# Fitting an antibody to MA_4245

An aspartate sits on a short helical turn of UPF0251 protein MA_4245, from *Methanosarcina acetivorans*, between loops bearing both positive and negative charges. Our starting antibody Fv reaches it with both chains. All structures and outcomes here are computed rather than measured.

Target: MKKCRGRPKCPRRVEQTPDITYFKPRGVPLSDLEVVSLTVEELEALRLVDIEGLRQEDAASRVGISRRAFWEDLKSARMKVAIALSKGKAIEIKGGNYIRAESSDINEDADT

Starting antibody: VH: EVQLVESGGGLVQPGGSLRLSCAASGFTFSDAVMNWVRQAPGKGLEWVGQIRGKSSSYTTHYAESVKGRFTISRDDSKNSLYLQMNSLKTEDTAVYYCARFGSVFSEFYYWGQGTTVTVSS VL: DIVMTQTPLSLSVTPGQPASISCKSSQSVLYKGIEESLNWVLQKPGQSPQRLIYEASERDSGVPDRFSGSGSGTDFTLKISRVEAEDVGVYYCMQDHPPRTFGQGTKLEIK

Predicted complex (target, then binder):
Amino acid sequence: MKKCRGRPKCPRRVEQTPDITYFKPRGVPLSDLEVVSLTVEELEALRLVDIEGLRQEDAASRVGISRRAFWEDLKSARMKVAIALSKGKAIEIKGGNYIRAESSDINEDADT
Amino acid sequence: EVQLVESGGGLVQPGGSLRLSCAASGFTFSDAVMNWVRQAPGKGLEWVGQIRGKSSSYTTHYAESVKGRFTISRDDSKNSLYLQMNSLKTEDTAVYYCARFGSVFSEFYYWGQGTTVTVSS
Amino acid sequence: DIVMTQTPLSLSVTPGQPASISCKSSQSVLYKGIEESLNWVLQKPGQSPQRLIYEASERDSGVPDRFSGSGSGTDFTLKISRVEAEDVGVYYCMQDHPPRTFGQGTKLEIK
Repeated sequence: MKKCRGRPKCPRRVEQTPDITYFKPRGVPLSDLEVVSLTVEELEALRLVDIEGLRQEDAASRVGISRRAFWEDLKSARMKVAIALSKGKAIEIKGGNYIRAESSDINEDADT
Repeated sequence: EVQLVESGGGLVQPGGSLRLSCAASGFTFSDAVMNWVRQAPGKGLEWVGQIRGKSSSYTTHYAESVKGRFTISRDDSKNSLYLQMNSLKTEDTAVYYCARFGSVFSEFYYWGQGTTVTVSS
Repeated sequence: DIVMTQTPLSLSVTPGQPASISCKSSQSVLYKGIEESLNWVLQKPGQSPQRLIYEASERDSGVPDRFSGSGSGTDFTLKISRVEAEDVGVYYCMQDHPPRTFGQGTKLEIK
């Protein structure tokens, strides 16, 4: 009954990556703010369920992971956003264990 | 409405000690980064130091001019900020302000009215 | 420590005329590559200081639109398009990276 315990997380299939990766409260110096790190796959989970309206089972299939793993990503994402908004923290979108869902990898980051 | 009220200023001899207090109201104090700023008579503003909120483990930062002599502390249960000033020098003579530099739920930037410290023989 | 240098240190302005104050920092105030952590603060006679501008160019709540801030990196400017009598006082630039530092101040007077 062992899954990927003690191993790196299974890669998430991500269809979109954000152009804007930093959000902060206005009027509070960034040096005074704590920062919540939201991973790219956590943002994808929010997009698929809370914007696109997919059932979690269908979103998990699209991401290429188990329903439980997806639920954990979504729960983590929702908690991080709620903490940032309710306690006045900045959000930075970075990192994670993901792969792009299309062949645009050939051209990724060429223009940045 | 936000209020910051400093107290504890007075006359003290060089080498002496003094403890300033700042009573805060109108905002969630435990989350706020709180600052001390001073202004010597006829001079400009000088940042003294800051203390971060509970979630940042109350870490402190000080201006070089006061490091090792001044200590900032807070008591979130009393909504109070403190400045312990030791080994006072005549150049520490100033009006001392407590200040909050911005807020998540309020765009107001607020300073108290100040308390005067005079270090003189 | 980041040294903040203001020019001029004193201004005497006819009401209705523009004013401009320069602030130069000894090193960049761009915090983490994201925020120009530069503020303009006004201390009116007999009052505690109040913030006018944050993040180099953003007016604080209640600040008249005749005040504007600009600049990046190490060079910043506060402009007042038409000075009014209530604008008298001492203007400070301040950077927010600890240890926070102020410029020397610029005293604005009505001529």

H: and L: mark the antibody's heavy and light chains, each numbered sequentially; unprefixed residues belong to the target. The aspartate, Asp32, meets H:Val33, H:Arg52 and L:Arg100. Nearby, L:Glu35 and L:Glu55 pair with Lys24, and H:Glu107 with Arg26. Each mutant is made from, and compared with, the best design so far.

## H:R52F

How would H:R52F change the interaction with the target?

Result: It likely wouldn't change predicted binding. In CDR-H2, phenylalanine still rests against Asp32 but loses arginine's hydrogen bonds to the Ser31 and Asp32 backbone. New contacts, including an H:Gln50 hydrogen bond to Asp32, may compensate. The starting design stays.

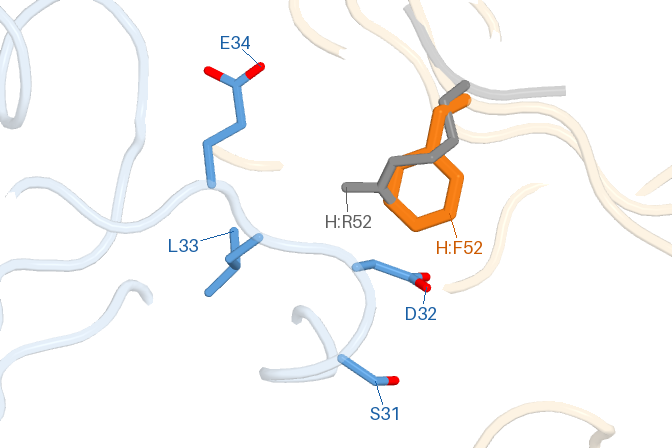
H:R52F near Ser31, Asp32 and Glu34, with the old side chain gray, the new one orange and target residues blue. In every panel, a dashed line is a polar contact in that particular model; the text goes by what most predictions agree on, which may be fewer bonds.

## H:V33N, H:G102Q, L:E35V, L:D96H

Better, worse or tie: which fits this mutant?

Result: Far worse, by prediction. No reliable pose emerges. Valine cannot reproduce L:Glu35's salt bridge to Lys24, a plausible cost, but any of the four substitutions could contribute.

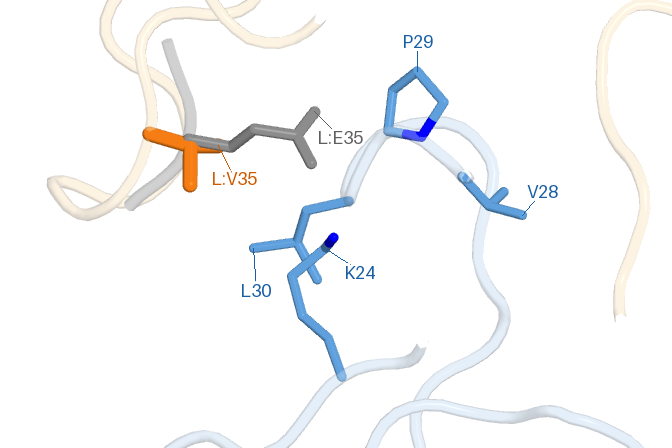
L:E35V near Lys24, Pro29 and Leu30.

## H:V33H, H:R52D, H:G102V, L:E35Y

Is this mutant going to bind worse?

Result: Yes, predicted binding is far worse. Its placement is uncertain, so only chemistry offers clues: Lys24 loses an acidic partner, and H:Asp52 brings negative charge to a position that touched Asp32.

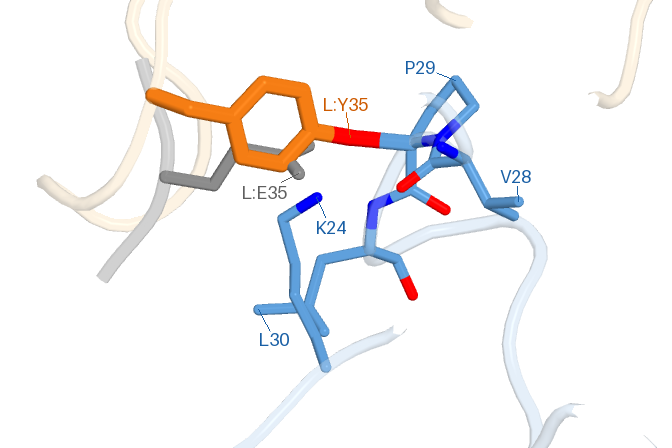
L:E35Y near Lys24, Pro29 and Leu30.

## H:R52F, H:G102S, H:F105K, L:I34W

Do these substitutions weaken the interaction?

Result: Yes, the modelled interaction weakens. L:Trp34 keeps isoleucine's contacts and adds a hydrogen bond to Tyr22. However, H:Phe52 lies against Glu34 instead of Asp32, and H:Lys105 loses phenylalanine's faint contact with Leu85 and Ser86. No single cause stands out.

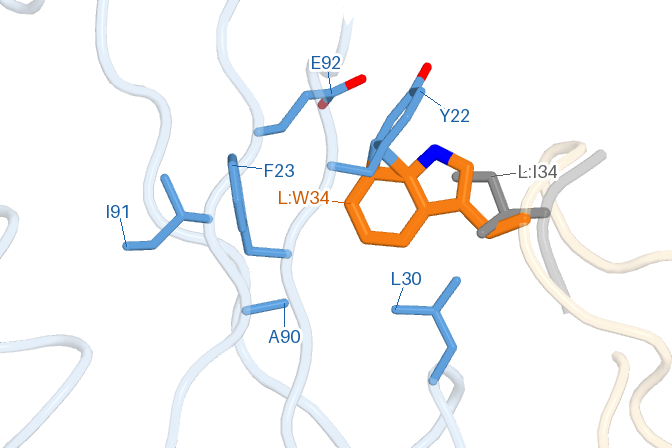
L:I34W near Tyr22, Leu30 and Glu92.

## L:I34V, L:R100K

Can I order this pair without worrying about losing binding?

Result: Yes, by prediction binding should hold steady. In CDR-L3, lysine preserves the salt bridge to Asp32 and adds a hydrogen bond to Ser31. The smaller L:Val34 keeps Tyr22 but lets go of Leu30. The starting design stays.

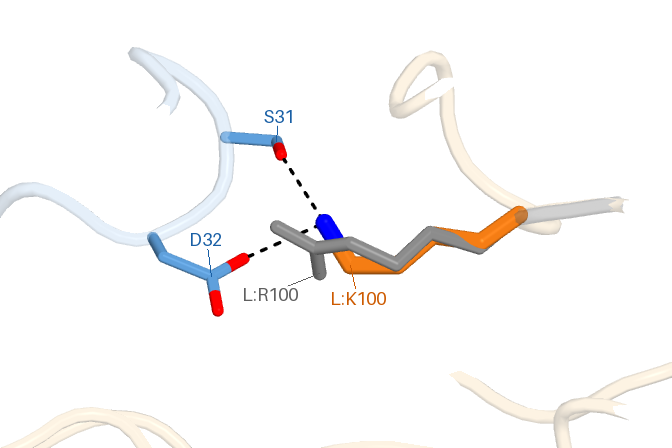
L:R100K near Ser31 and Asp32, with the old binder laid onto the new pose.

## H:R52F, H:G53I, H:V104P, L:I34V

How would these four change the interaction?

Result: They are predicted to strengthen it. H:Ile53 reaches Glu34, where glycine had no stable contact. In CDR-H3, H:Pro104 keeps valine's contacts with Pro25 and Gly88 and may stiffen the loop, while H:Phe105 gains Gly88.

H:R52F and L:I34V appeared in earlier ties, which hints at the other two substitutions without isolating either. All four carry forward.

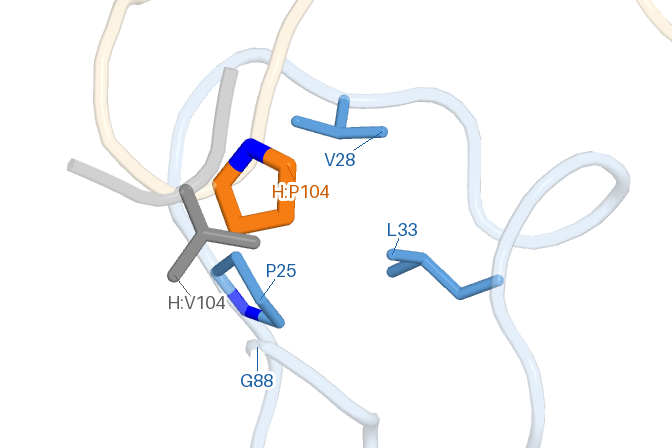
H:V104P near Pro25, Val28 and Gly88.

## H:S56E, H:P104V, H:E107Q, L:V34I

Is this mutant better, worse or a tie?

Result: Worse, in the prediction. H:Ser56's hydrogen bond to Glu34 gives way to two neighboring negative charges, and H:Gln107 touches Arg26 without the salt bridge. Both look electrostatically costly, though the two reversions may also matter.

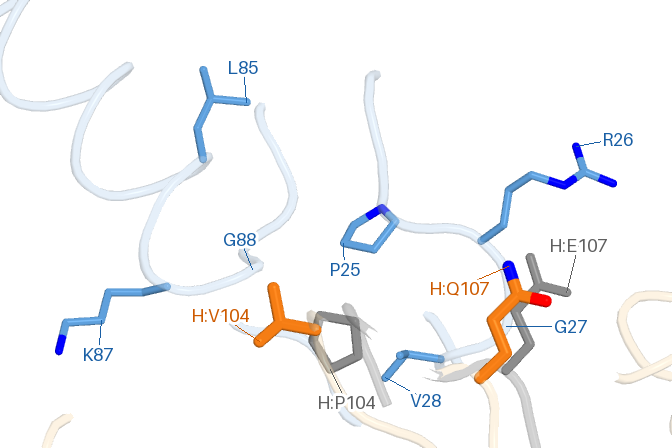
H:P104V and H:E107Q near Arg26, Lys87 and Gly88.

## H:Q50N, H:S55Y, H:F101K, L:V34Y

Will this combination bind worse?

Result: Yes, it is predicted to bind far worse. The shorter H:Asn50 loses the hydrogen bond to Asp32, and H:Tyr55 trades serine's bond to Glu34 for broader packing. New contacts from H:Lys101 to Asp32 and L:Tyr34 to Thr21 apparently cannot compensate.

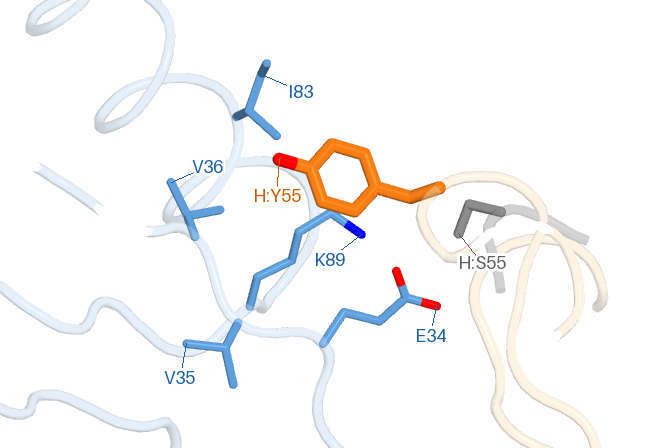
H:S55Y near Glu34, Val36 and Lys89.

## H:F105S, L:Y31T, L:E35V, L:R100N

Does this set weaken the interaction?

Result: Yes, predicted binding falls sharply. The salt bridges from L:Glu35 to Lys24 and L:Arg100 to Asp32 vanish, H:Ser105 loses phenylalanine's packing, and L:Thr31 no longer reaches Ser31. The pose shifts, perhaps because several anchors go together.

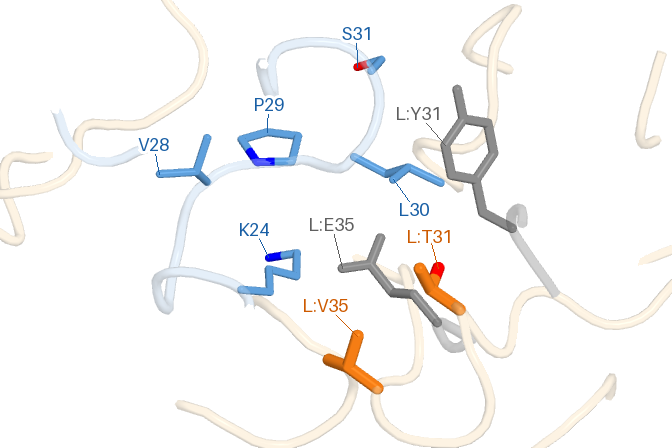
L:E35V and L:Y31T near Lys24, Leu30 and Ser31.

## H:V33R, H:P104T, L:V34I, L:R100N

Can I order this mutant and expect to keep binding?

Result: No, predicted binding drops steeply. There is no trustworthy pose to inspect. Asparagine cannot supply L:Arg100's charge, and arginine may be too large for H:Val33's place beside Asp32.

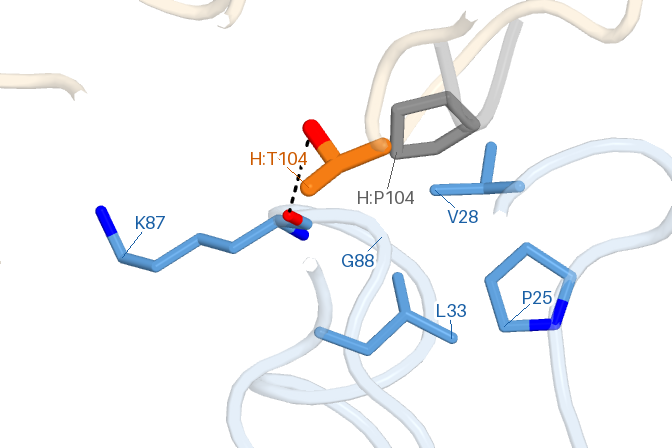
H:P104T near Pro25, Val28 and Gly88.

## L:D96L, L:H97I

How would this CDR-L3 pair change the interaction?

Result: It would strengthen the modelled interaction. Like aspartate, L:Leu96 touches Pro29 and hydrogen-bonds to Ser31 through its own backbone, but a nonpolar side chain plausibly suits the proline ring better. L:Arg100 gains a bond to Ser31, while neither L:His97 nor L:Ile97 makes lasting target contact. Both substitutions carry forward, their contributions unresolved.

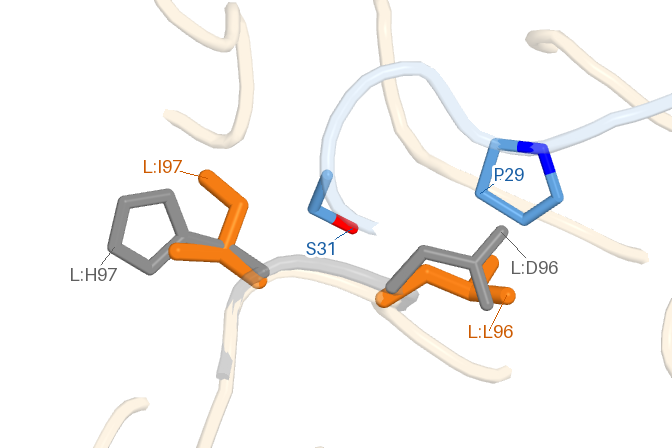
L:D96L and L:H97I near Pro29 and Ser31.

## H:V33Y, H:S55Y, H:F105N, L:Y31T

Which tag belongs here: better, worse or tie?

Result: Worse, by a large predicted margin. H:Tyr33 gains a hydrogen bond to Glu34 but may crowd H:Phe52, which leaves Asp32. H:Tyr55 loses serine's bond to Glu34, H:Asn105 gives up Lys87 and Gly88, and L:Thr31 loses Ser31.

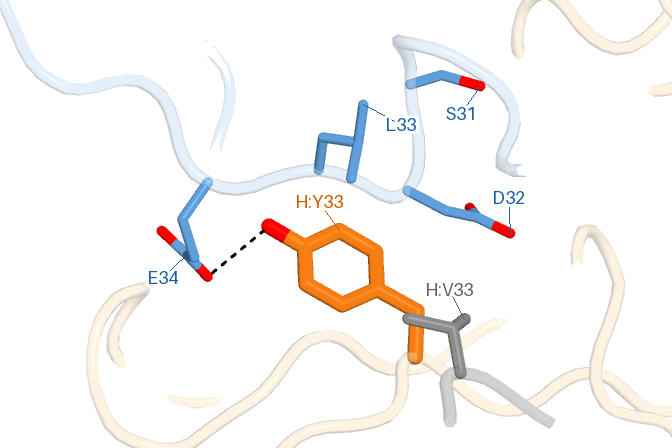
H:V33Y near Ser31, Asp32 and Glu34.

## H:V33K, H:I53N, L:Y31Q, L:E35Y

Is this mutant going to bind worse?

Result: Yes, far worse in the prediction. L:Tyr35 lies against Lys24 but cannot form the salt bridge. H:Lys33 bonds to Asp32's backbone rather than pairing with its charge, while H:Gln50 and H:Phe52 lose their contacts there. Both changes may hurt.

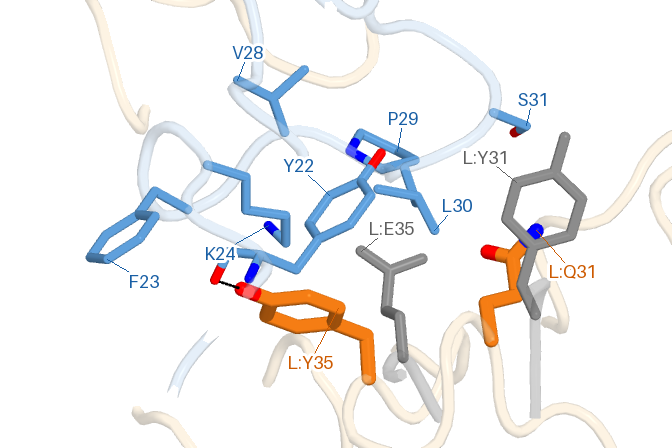
L:E35Y and L:Y31Q near Tyr22, Lys24 and Leu30.

## H:Y109D

Does H:Y109D weaken the interaction?

Result: No, the predicted interaction tightens slightly. This CDR-H3 tyrosine had no stable target contact, and aspartate only grazes Gly27, while H:Ser56 loses its bond to Glu34. The contacts do not explain the gain. The substitution carries forward.

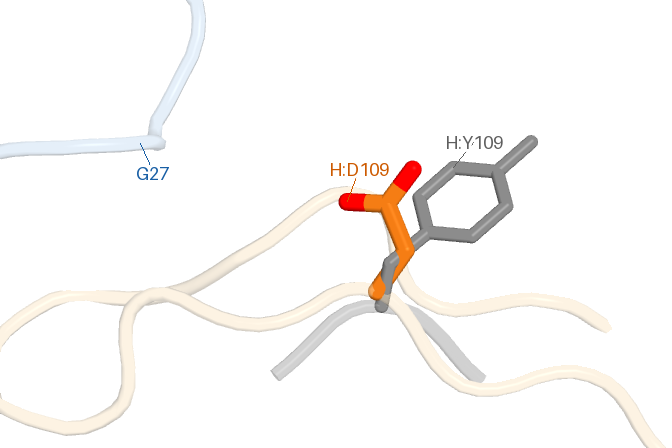
H:Y109D near Gly27.

## H:V33K, H:E107W

Can I order this pair without risking binding?

Result: No, binding is expected to drop. H:Trp107 keeps contact with Arg26 and adds Gly27, but removes a complementary charge. H:Lys33 again bonds to Asp32's backbone as H:Phe52 loses that residue, suggesting crowding.

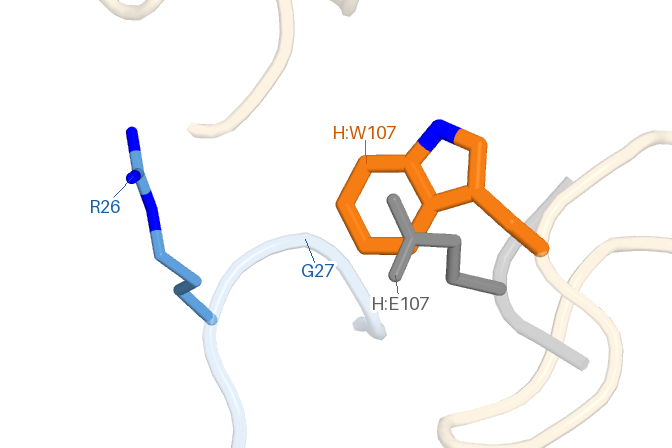
H:E107W near Arg26 and Gly27, with the old binder laid onto the new pose.

## L:Y31W, L:E35I, L:P98S, L:R100Y

How would these substitutions change the interaction?

Result: They would greatly weaken predicted binding. No dependable pose is found. Removing the charges that paired with Lys24 and Asp32 is a likely contributor.

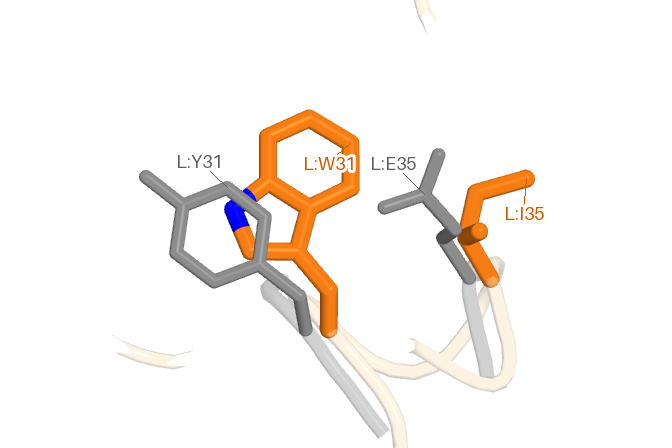
L:E35I and L:Y31W, with the old binder laid onto the new pose and no target residue close enough to draw.

## H:P104V, H:F105Y, H:E107V, L:R100K

Does this mutant rank better, worse or level?

Result: Worse, as computed. The three CDR-H3 positions lose their packing against Arg26 and Ser86 through Gly88. L:Lys100 keeps the Asp32 salt bridge, though not the Ser31 bond. Since it appeared in an earlier tie, the heavy-chain changes seem likelier causes.

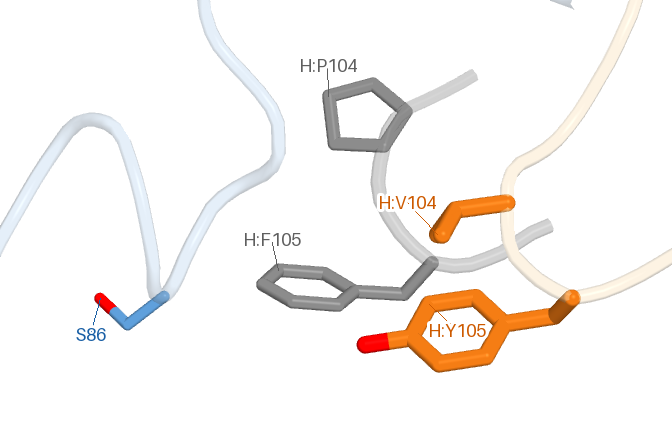
H:F105Y and H:P104V with Ser86, the old binder laid onto the new pose.

## The best design and what the target wants

The best design overall carries H:R52F, H:G53I, H:V104P, H:Y109D, L:I34V, L:D96L and L:H97I. It is predicted to bind far better than the start, with moderate confidence in the modelled interface.

Final antibody: VH: EVQLVESGGGLVQPGGSLRLSCAASGFTFSDAVMNWVRQAPGKGLEWVGQIFIKSSSYTTHYAESVKGRFTISRDDSKNSLYLQMNSLKTEDTAVYYCARFGSPFSEFDYWGQGTTVTVSS VL: DIVMTQTPLSLSVTPGQPASISCKSSQSVLYKGVEESLNWVLQKPGQSPQRLIYEASERDSGVPDRFSGSGSGTDFTLKISRVEAEDVGVYYCMQLIPPRTFGQGTKLEIK

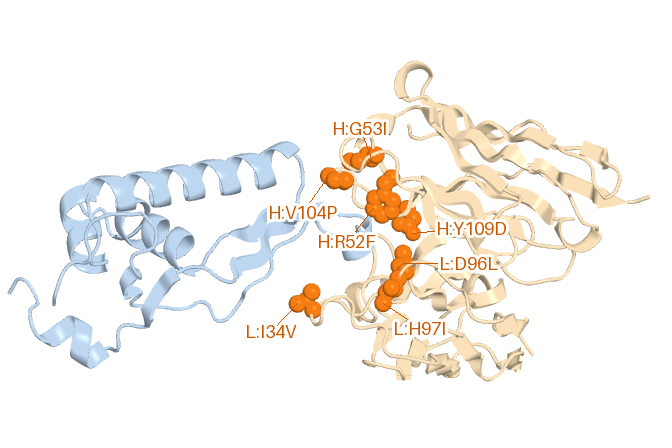
The final complex, with the target pale blue, the binder pale orange and side chains that differ from the start as orange spheres.

The predictions favor matched charges: L:Glu35 and L:Glu55 against Lys24, H:Glu107 near Arg26, and L:Arg100 against Asp32, where lysine appears tolerable. Around Asp32 and Glu34, they favor compact H:Val33 and hydrogen bonds from H:Gln50 and H:Ser55, with either H:Arg52 or H:Phe52 alongside.

Nonpolar and aromatic packing completes the preferred interface: L:Leu96 on Pro29, L:Tyr31 on Leu30 and Ser31, L:Val34 on Tyr22, and H:Pro104 and H:Phe105 around Gly88.

Most substitutions come in groups, so these individual preferences are inferences. With that caution, the predictions favor avoiding bulk at H:Val33 and H:Ser55, an acid facing Glu34, polar replacements for H:Phe105, and uncharged replacements for L:Glu35 or L:Arg100.